# Editing a minibinder against a YabP/YqfC family sporulation protein

The surface this binder covers is made mostly of beta strands, with a few loop residues alongside. It mixes hydrophobic side chains with charged ones and offers backbone groups for hydrogen bonding. It belongs to a YabP/YqfC family sporulation protein from Bacillota, and the sequence used here may be a single domain.

Target sequence: MEFLKEIAKVLGADAAGAFRVQYAVVDGKGGYFQNVKRLVQFSSTEVVLRGRTGAVRVEGENLSLGKYFAGDLVIEGDIARVERVT

Starting minibinder, 93 residues: SKLSKKLVEEVIEAVEKKIKKHPELKKELEPLLEELKENVDDPIQFAFIVYIAASVVTGGNPPKLILPPPGPSKAYQEAIEKQIKIFLKILSQ

Here is the predicted structure of the unmutated complex.
């Protein structure tokens, strides 16, 4: 994802940033999640993704996993919340 | 809530056969095969690994992974196994 790479560069993402799940949400359509190592929980209303360090919880409606590329994951659906969890 | 032993064995065998038939995919599939064997008791993670393997085989275009809202554990478990069977068909082609 060329656009997300440019935003990460502007924000000064470094090698330690690759240990954590990074993400961008397009309201009403879905989200792009990077550095995903483990799927901890998954349903149509909740997805918990763990990175090398830390995890994020995605809450919403009609959630599905659309694409996956080398640790990068597209979640489709209406994402209402993304929150950092341990 | 455990995955069917038969389904787990079929998935592992399908990935093993895919590696044998397509040595160019070995670098990507072999780590996934090991993760499948290590996660047989975690249906959600197992399903995720099978989905990733289907993504490798399809060049990044697997079928979507779709599950219902959380509900009775039996119905939810059956939904997980149904998704795994979809990816298994892809891996077996």
């Amino acid at each position: 994802m060329e656009f997300l790479k440019e935003i990460a560069k502007v924000l000064g993402a470094d090698a330690a940033g690759a240990f954590r799940v990074q993400y961008a949400v397009v309201d009403g359509k879905g989200g792009y999640f990077q550095n995903v190592k483990r799927l901890v929980q998954f349903s149509s209303t909740e997805v918990v993704l763990r990175g090398r360090t830390g995890a994020v919880r995605v809450e919403g409606e009609n959630l599905s996993l659309g694409k996956y590329f080398a640790g990068d994951l597209v979640i489709e659906g209406d994402i209402a919340r993304v929150e950092r969890v341990t | 809530s455990k995955l069917s032993k038969k389904l787990v064995e079929e998935v592992i065998e399908a990935v093993e056969k895919k590696i044998k038939k397509h040595p160019e995919l070995k670098k990507e599939l072999e780590p996934l095969l090991e993760e499948l064997k290590e996660n047989v008791d975690d249906p959600i993670q197992f399903a995720f690994i099978v989905y990733i393997a289907a993504s490798v085989v399809t060049g990044g275009n697997p079928p979507k992974l779709i599950l219902p809202p959380p509900g009775p554990s039996k119905a939810y478990q059956e939904a997980i196994e149904k998704q795994i069977k979809i990816f298994l068909k892809i891996l077996s082609q």

All structures and binding effects here come from computational prediction, not measurement.

The binder meets the target through its third helix, the flanking loops and part of its fourth helix. Each candidate is made from the reference, the leading design at that point, and compared with it. Edited positions are always the binder's.

## Methionine in place of Gln45, glutamine in place of Phe48

Both positions are on the third helix. Gln45 lies against the target's Arg38 and hydrogen-bonds to its Leu39 backbone, while Phe48 rests on the target's Val36, Leu39, Leu65 and Tyr68.

Predicted binding is far weaker, and the candidate cannot be placed reliably on the target. Losing the hydrogen bond, the ring or both could be responsible.

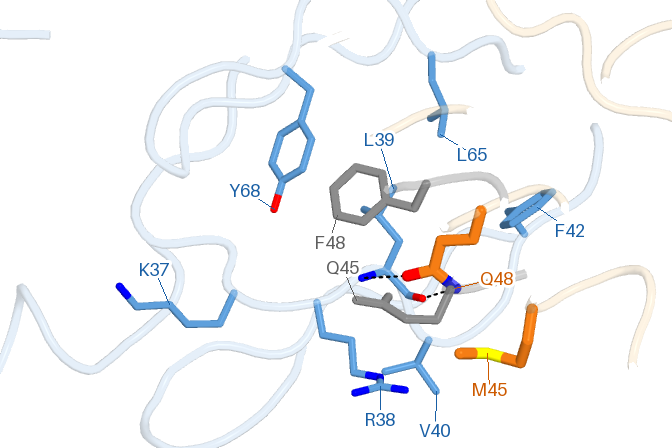
Methionine in place of Gln45 and glutamine in place of Phe48 near the target's Arg38, Leu39 and Tyr68, with old side chains gray, new ones orange and target residues blue. Each close-up shows one of several predicted models, with close polar atoms joined by dashes; the text counts only contacts that most of the models share.

## Aspartate in place of Phe48

This candidate changes only the ring that covers the target's Val36, Leu39, Leu65 and Tyr68.

The edit is predicted to be severely damaging, again with no trustworthy bound structure. A hydrophobic patch probably offers little compensation for stripping water from a carboxylate.

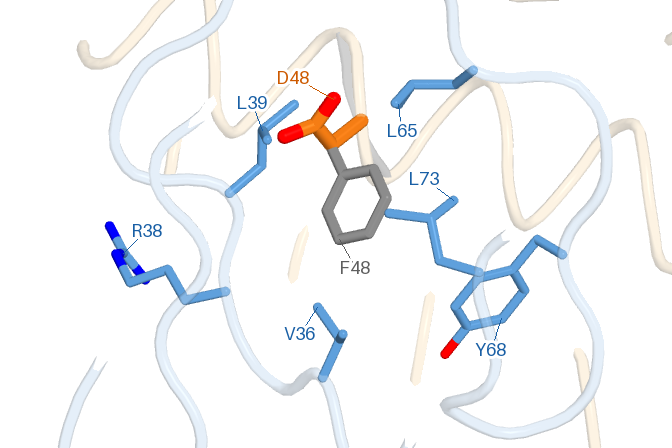
Aspartate in place of Phe48, laid onto the reference's pose beside the target's Val36, Leu39, Leu65 and Tyr68.

## Glutamine in place of Phe48

Here a neutral amide replaces the same ring over the hydrophobic patch, with Gln45 left intact.

The candidate underperforms badly in silico. Gln48 contacts the target's Arg38 and Leu39, bonding to the latter's backbone, but leaves the rest of the patch. The binder's Asn39 and Asp42 lose their bonds to Arg38, though Gln45 gains one. New polar bonds apparently cannot replace the ring's packing.

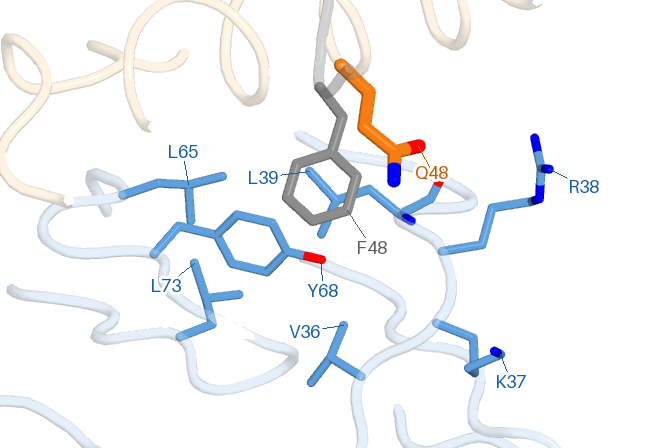
Glutamine in place of Phe48, with the target's Val36, Arg38, Leu39, Leu65 and Tyr68.

## Tyrosine in place of Asp42

Asp42, in the loop before the third helix, forms a salt bridge with the target's Arg38.

The edit is expected to reduce affinity. Tyr42 only grazes Arg38, and the binder's Lys64 packs less against the target's Glu76. A bulky ring may fit poorly here, so the lost charge need not be the cause.

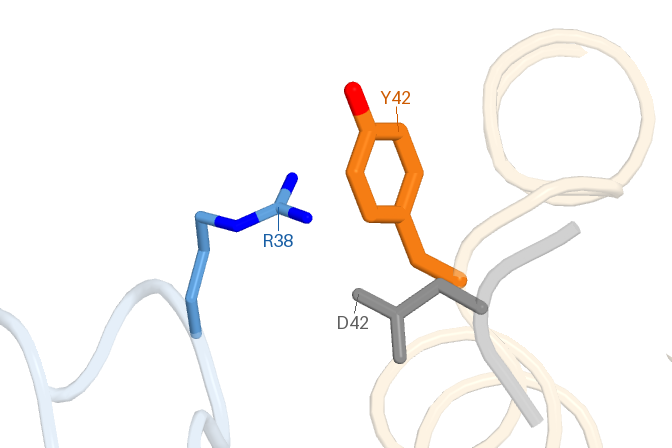
Tyrosine in place of Asp42, beside the target's Arg38.

## Methionine in place of Leu65

The binder's Leu65 sits in the long loop after the third helix. It touches the target's Phe42 and Leu65, pairing backbone to backbone with the latter.

Predicted binding is stronger, and this candidate becomes the reference. Met65 keeps those contacts and also reaches the target's Leu39, although the binder's Lys64 packs less against Glu76. A longer, flexible side chain plausibly settles better among these hydrophobic residues.

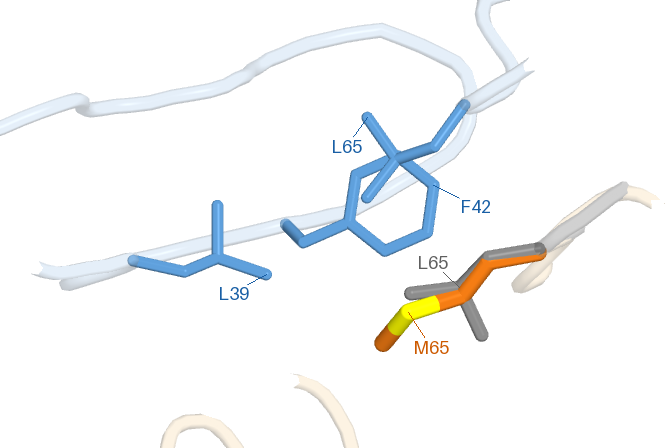
Methionine in place of the binder's Leu65, with the target's Leu39, Phe42 and Leu65.

## Asparagine in place of Tyr51, isoleucine in place of Leu67

Tyr51, on the third helix, leans on the target's Leu65 and Tyr68 and hydrogen-bonds to its Lys67 backbone. In the current reference, the loop residue Leu67 touches the target's Phe42 and makes a backbone bond with Ser44.

Together the edits are predicted to be heavily damaging. Ile67 preserves leucine's contacts, but Asn51 merely brushes the target's Leu65, and the binder's Asn61 loses its bond to Lys67. The missing ring is the likelier cause, though neither edit is tested alone.

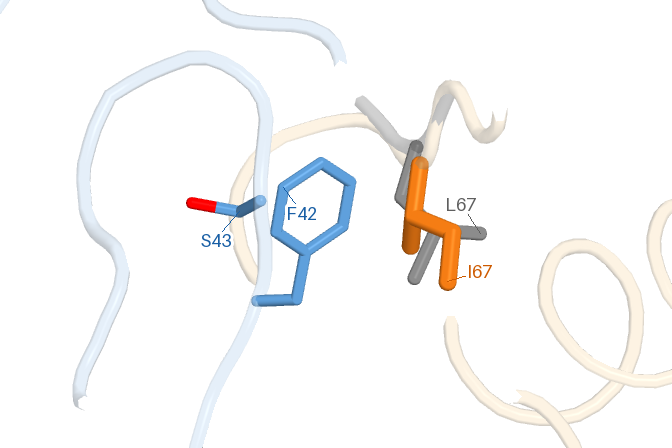
Isoleucine in place of Leu67, next to the target's Phe42 and Ser43.

## Isoleucine in place of Met65, phenylalanine in place of Leu67

Both loop residues touch the target's Phe42. Met65 also reaches its Leu39 and Leu65, and the two bond through their backbones to the target's Leu65 and Ser44, respectively.

Expected affinity drops sharply. Both new side chains still meet Phe42, but the Leu39 contact and those backbone bonds disappear. The altered shapes may keep the loop from lying properly along the target.

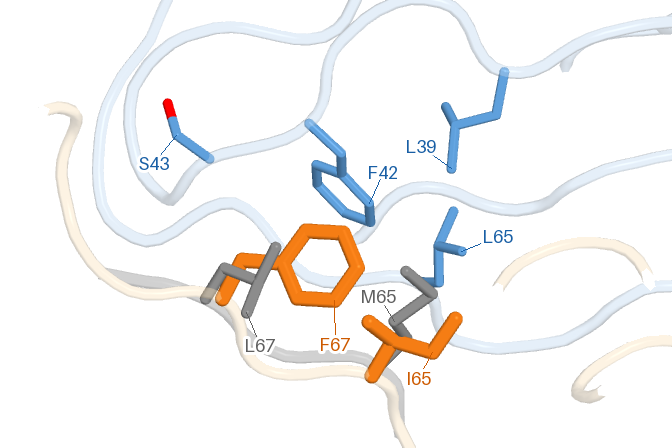
Isoleucine in place of Met65 and phenylalanine in place of Leu67, with the target's Leu39, Phe42, Ser43 and Leu65.

## Asparagine in place of Leu67

This edit puts a polar side chain where leucine meets the target's Phe42 and bonds through its backbone to Ser44.

The candidate underperforms in silico. Asn67 touches Phe42 and Ser43, but the backbone bond is gone. An amide is probably a poorer partner than leucine for the aromatic ring.

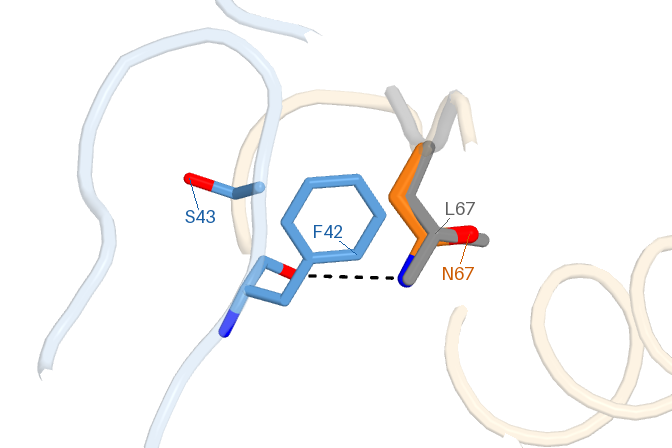
Asparagine in place of Leu67, near the target's Phe42 and Ser43.

## Tryptophan in place of Gln45, threonine in place of Leu67

Gln45 engages the target's Arg38 and Leu39 backbone from the helix, while Leu67 engages its Phe42 and Ser44 from the loop.

Predicted binding is much weaker, and no dependable complex emerges. Tryptophan could crowd Arg38, and threonine offers Phe42 less hydrophobic surface, but their effects cannot be separated.

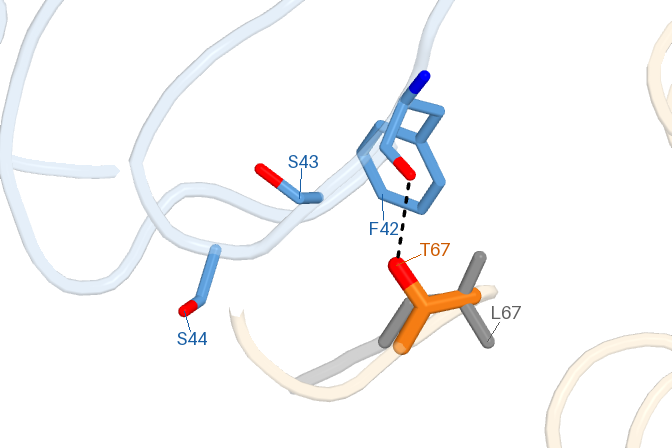
Threonine in place of Leu67, with the target's Phe42, Ser43 and Ser44.

## Phenylalanine in place of Tyr51

Tyr51 rests on the target's Leu65 and Tyr68 and hydrogen-bonds to its Lys67 backbone. This edit removes just the hydroxyl.

The change is predicted to be advantageous and joins Met65 in the reference. Phe51 gives up the hydrogen bond but sits against Leu65, Lys67 and Tyr68, while the binder's Gly60 gains a backbone bond to Lys67. The ring seems to be what matters, and it may seat better without a hydroxyl to satisfy.

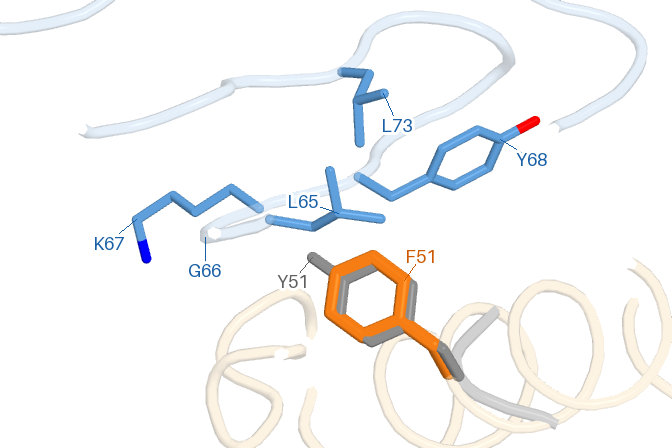
Phenylalanine in place of Tyr51, with the target's Leu65, Gly66, Lys67 and Tyr68.

## Glutamate in place of Ile44, phenylalanine in place of Ile52

On the third helix, Ile44 contacts the target's Leu39 and Gln41, and Ile52 contacts its Tyr68.

The pair underperforms by a wide margin in silico. Glu44 touches only the target's Phe42. Phe52 keeps Tyr68, but the binder's Phe48 loses it while gaining Leu73. A charge on hydrophobic ground, crowding by the new ring or both could explain the result.

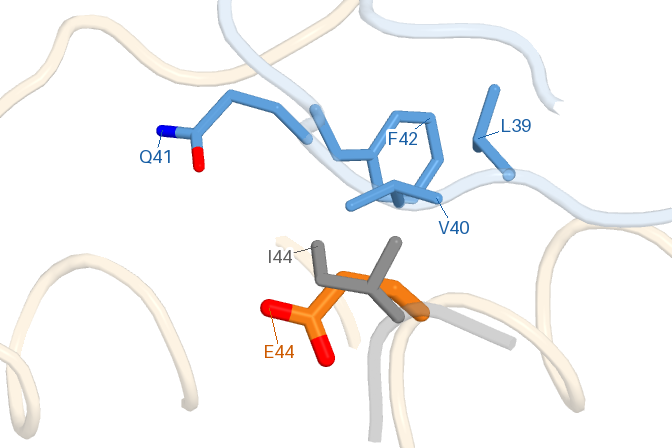
Glutamate in place of Ile44, near the target's Leu39, Gln41 and Phe42.

## Valine in place of Ile44, methionine in place of Tyr76

Ile44 lies against the target's Leu39 and Gln41. Tyr76, on the fourth helix, hydrogen-bonds to the backbone of the target's Phe42.

This candidate outperforms in silico, and both edits enter the reference. Val44 touches Leu39, Gln41 and Phe42, while Met76 only skims Phe42 and Ser43. The binder's Ala47, Phe48 and Phe51 gain the target's Phe42, Leu73 and Gly66, respectively. Meanwhile Phe48 loses the target's Leu65, and Met65 loses Leu39 and Phe42. Smaller side chains may let the helix reseat, but neither edit can be credited alone.

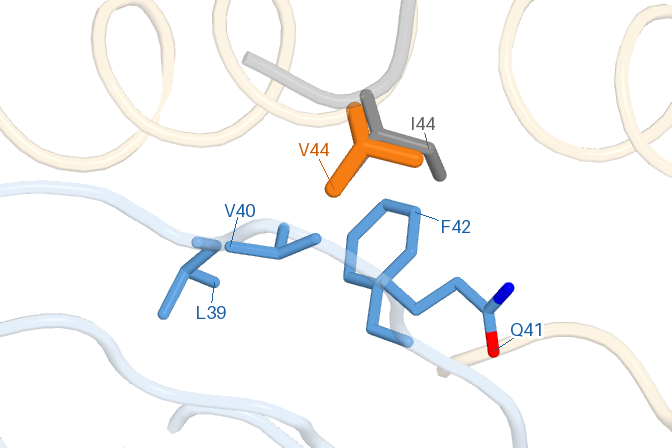
Valine in place of Ile44, with the target's Leu39, Val40, Gln41 and Phe42.

## Asparagine in place of Asp42

Asp42 still forms its salt bridge with the target's Arg38. Asparagine has a similar shape but no charge.

The edit is predicted to be tolerated, with no clear gain, so the reference stands. Asn42 hardly contacts Arg38. The salt bridge therefore looks dispensable, which points toward bulk as tyrosine's problem here.

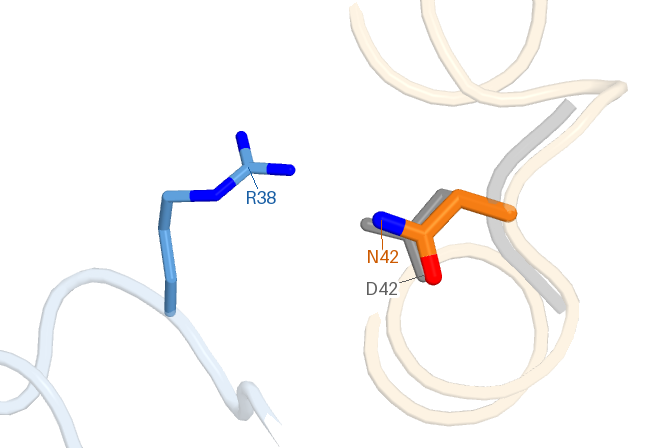
Asparagine in place of Asp42, beside the target's Arg38.

## Lysine in place of Phe48

Phe48 now covers the target's Val36, Leu39, Tyr68 and Leu73.

Lysine is expected to reduce affinity greatly. It contacts Leu39 and Phe42 and bonds to the Leu39 backbone, but brings a positive charge close to Arg38, which loses its bonds to the binder's Asn39 and Asp42. Repulsion probably compounds the loss of the ring.

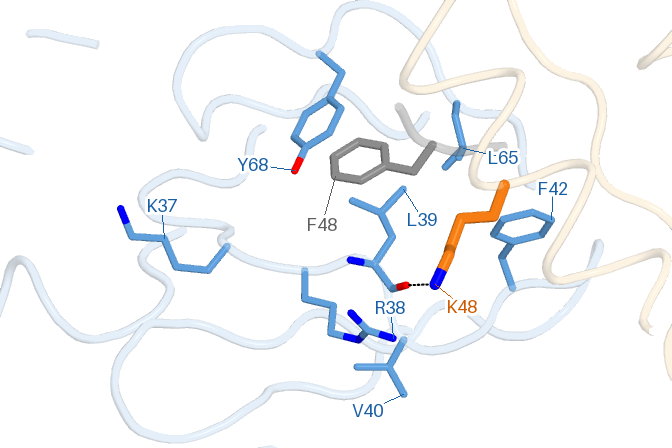
Lysine in place of Phe48, with the target's Arg38, Leu39, Phe42 and Tyr68.

## Tyrosine in place of Val44, isoleucine in place of Met65

Val44 sits against the target's Leu39, Gln41 and Phe42. Met65 touches the target's Leu65 and pairs with its backbone.

Predicted binding is far weaker. Tyr44 trades Leu39 for Val40, while Ile65 keeps methionine's contacts. The ring may be too large, but both candidates carrying Ile65 fare poorly, so it may contribute too.

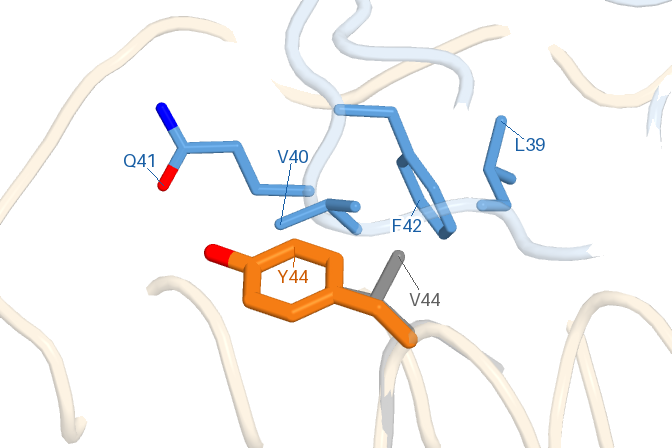
Tyrosine in place of Val44, with the target's Leu39, Val40, Gln41 and Phe42.

## Alanine in place of Gly60

Gly60, in the long loop, hydrogen-bonds through its backbone to the target's Lys67.

Expected affinity is essentially unchanged, and the reference keeps glycine. Ala60 makes the same bond, suggesting there is room for a methyl group.

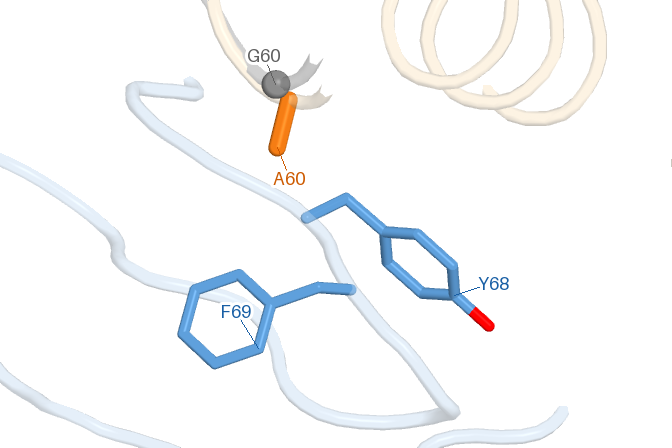
Alanine in place of Gly60, near the target's Tyr68 and Phe69.

## Tyrosine in place of Phe48, valine in place of Ile66

Phe48 lies on the target's Val36, Leu39, Tyr68 and Leu73. The loop residue Ile66 has only glancing contact with its Ser64.

The pair performs about as well as the reference in silico and is not carried forward. Both new residues reproduce the old contacts, although the binder's Lys64 packs less against Glu76. Retaining an aromatic ring likely preserves the fit.

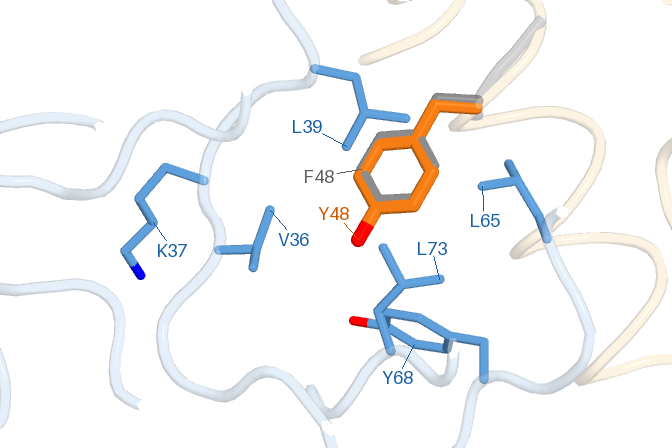
Tyrosine in place of Phe48, with the target's Val36, Leu39, Tyr68 and Leu73.

## The resulting design

The best design overall carries valine in place of Ile44, phenylalanine in place of Tyr51, methionine in place of Leu65 and methionine in place of Tyr76. Its predicted binding is far stronger than the starting design's, and its interface is modelled with confidence.

Final sequence: SKLSKKLVEEVIEAVEKKIKKHPELKKELEPLLEELKENVDDPVQFAFIVFIAASVVTGGNPPKMILPPPGPSKAMQEAIEKQIKIFLKILSQ

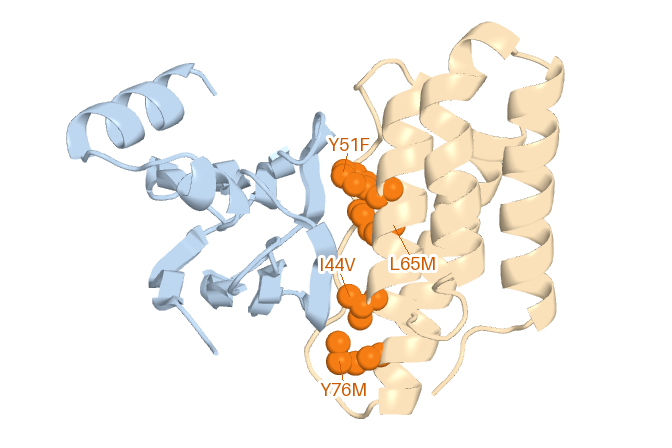
The whole final complex, with the target pale blue, the binder pale orange and the side chains that differ from the start as orange spheres.

## What this target wants

The predictions favor hydrophobic packing from the binder's third helix. Position 48 needs an aromatic ring over the target's Val36, Leu39, Tyr68 and Leu73, and position 51 does best with phenylalanine along the target's strand from Leu65 to Tyr68. A small hydrophobic residue suits position 44, with valine tested only alongside Met76.

In the binder's long loop, the predictions favor methionine at 65, paired with the target's Leu65 backbone, and leucine at 67 against the target's Phe42. Gln45 is sensible to keep, though it is never edited alone. The salt bridge from binder position 42 appears optional, and position 60 accepts alanine.

The predictions argue against aspartate, glutamine or lysine at binder position 48, tyrosine at 42 and asparagine at 67. Glutamate or tyrosine at 44, asparagine at 51 and isoleucine at 65 are also suspect, on evidence from paired edits only.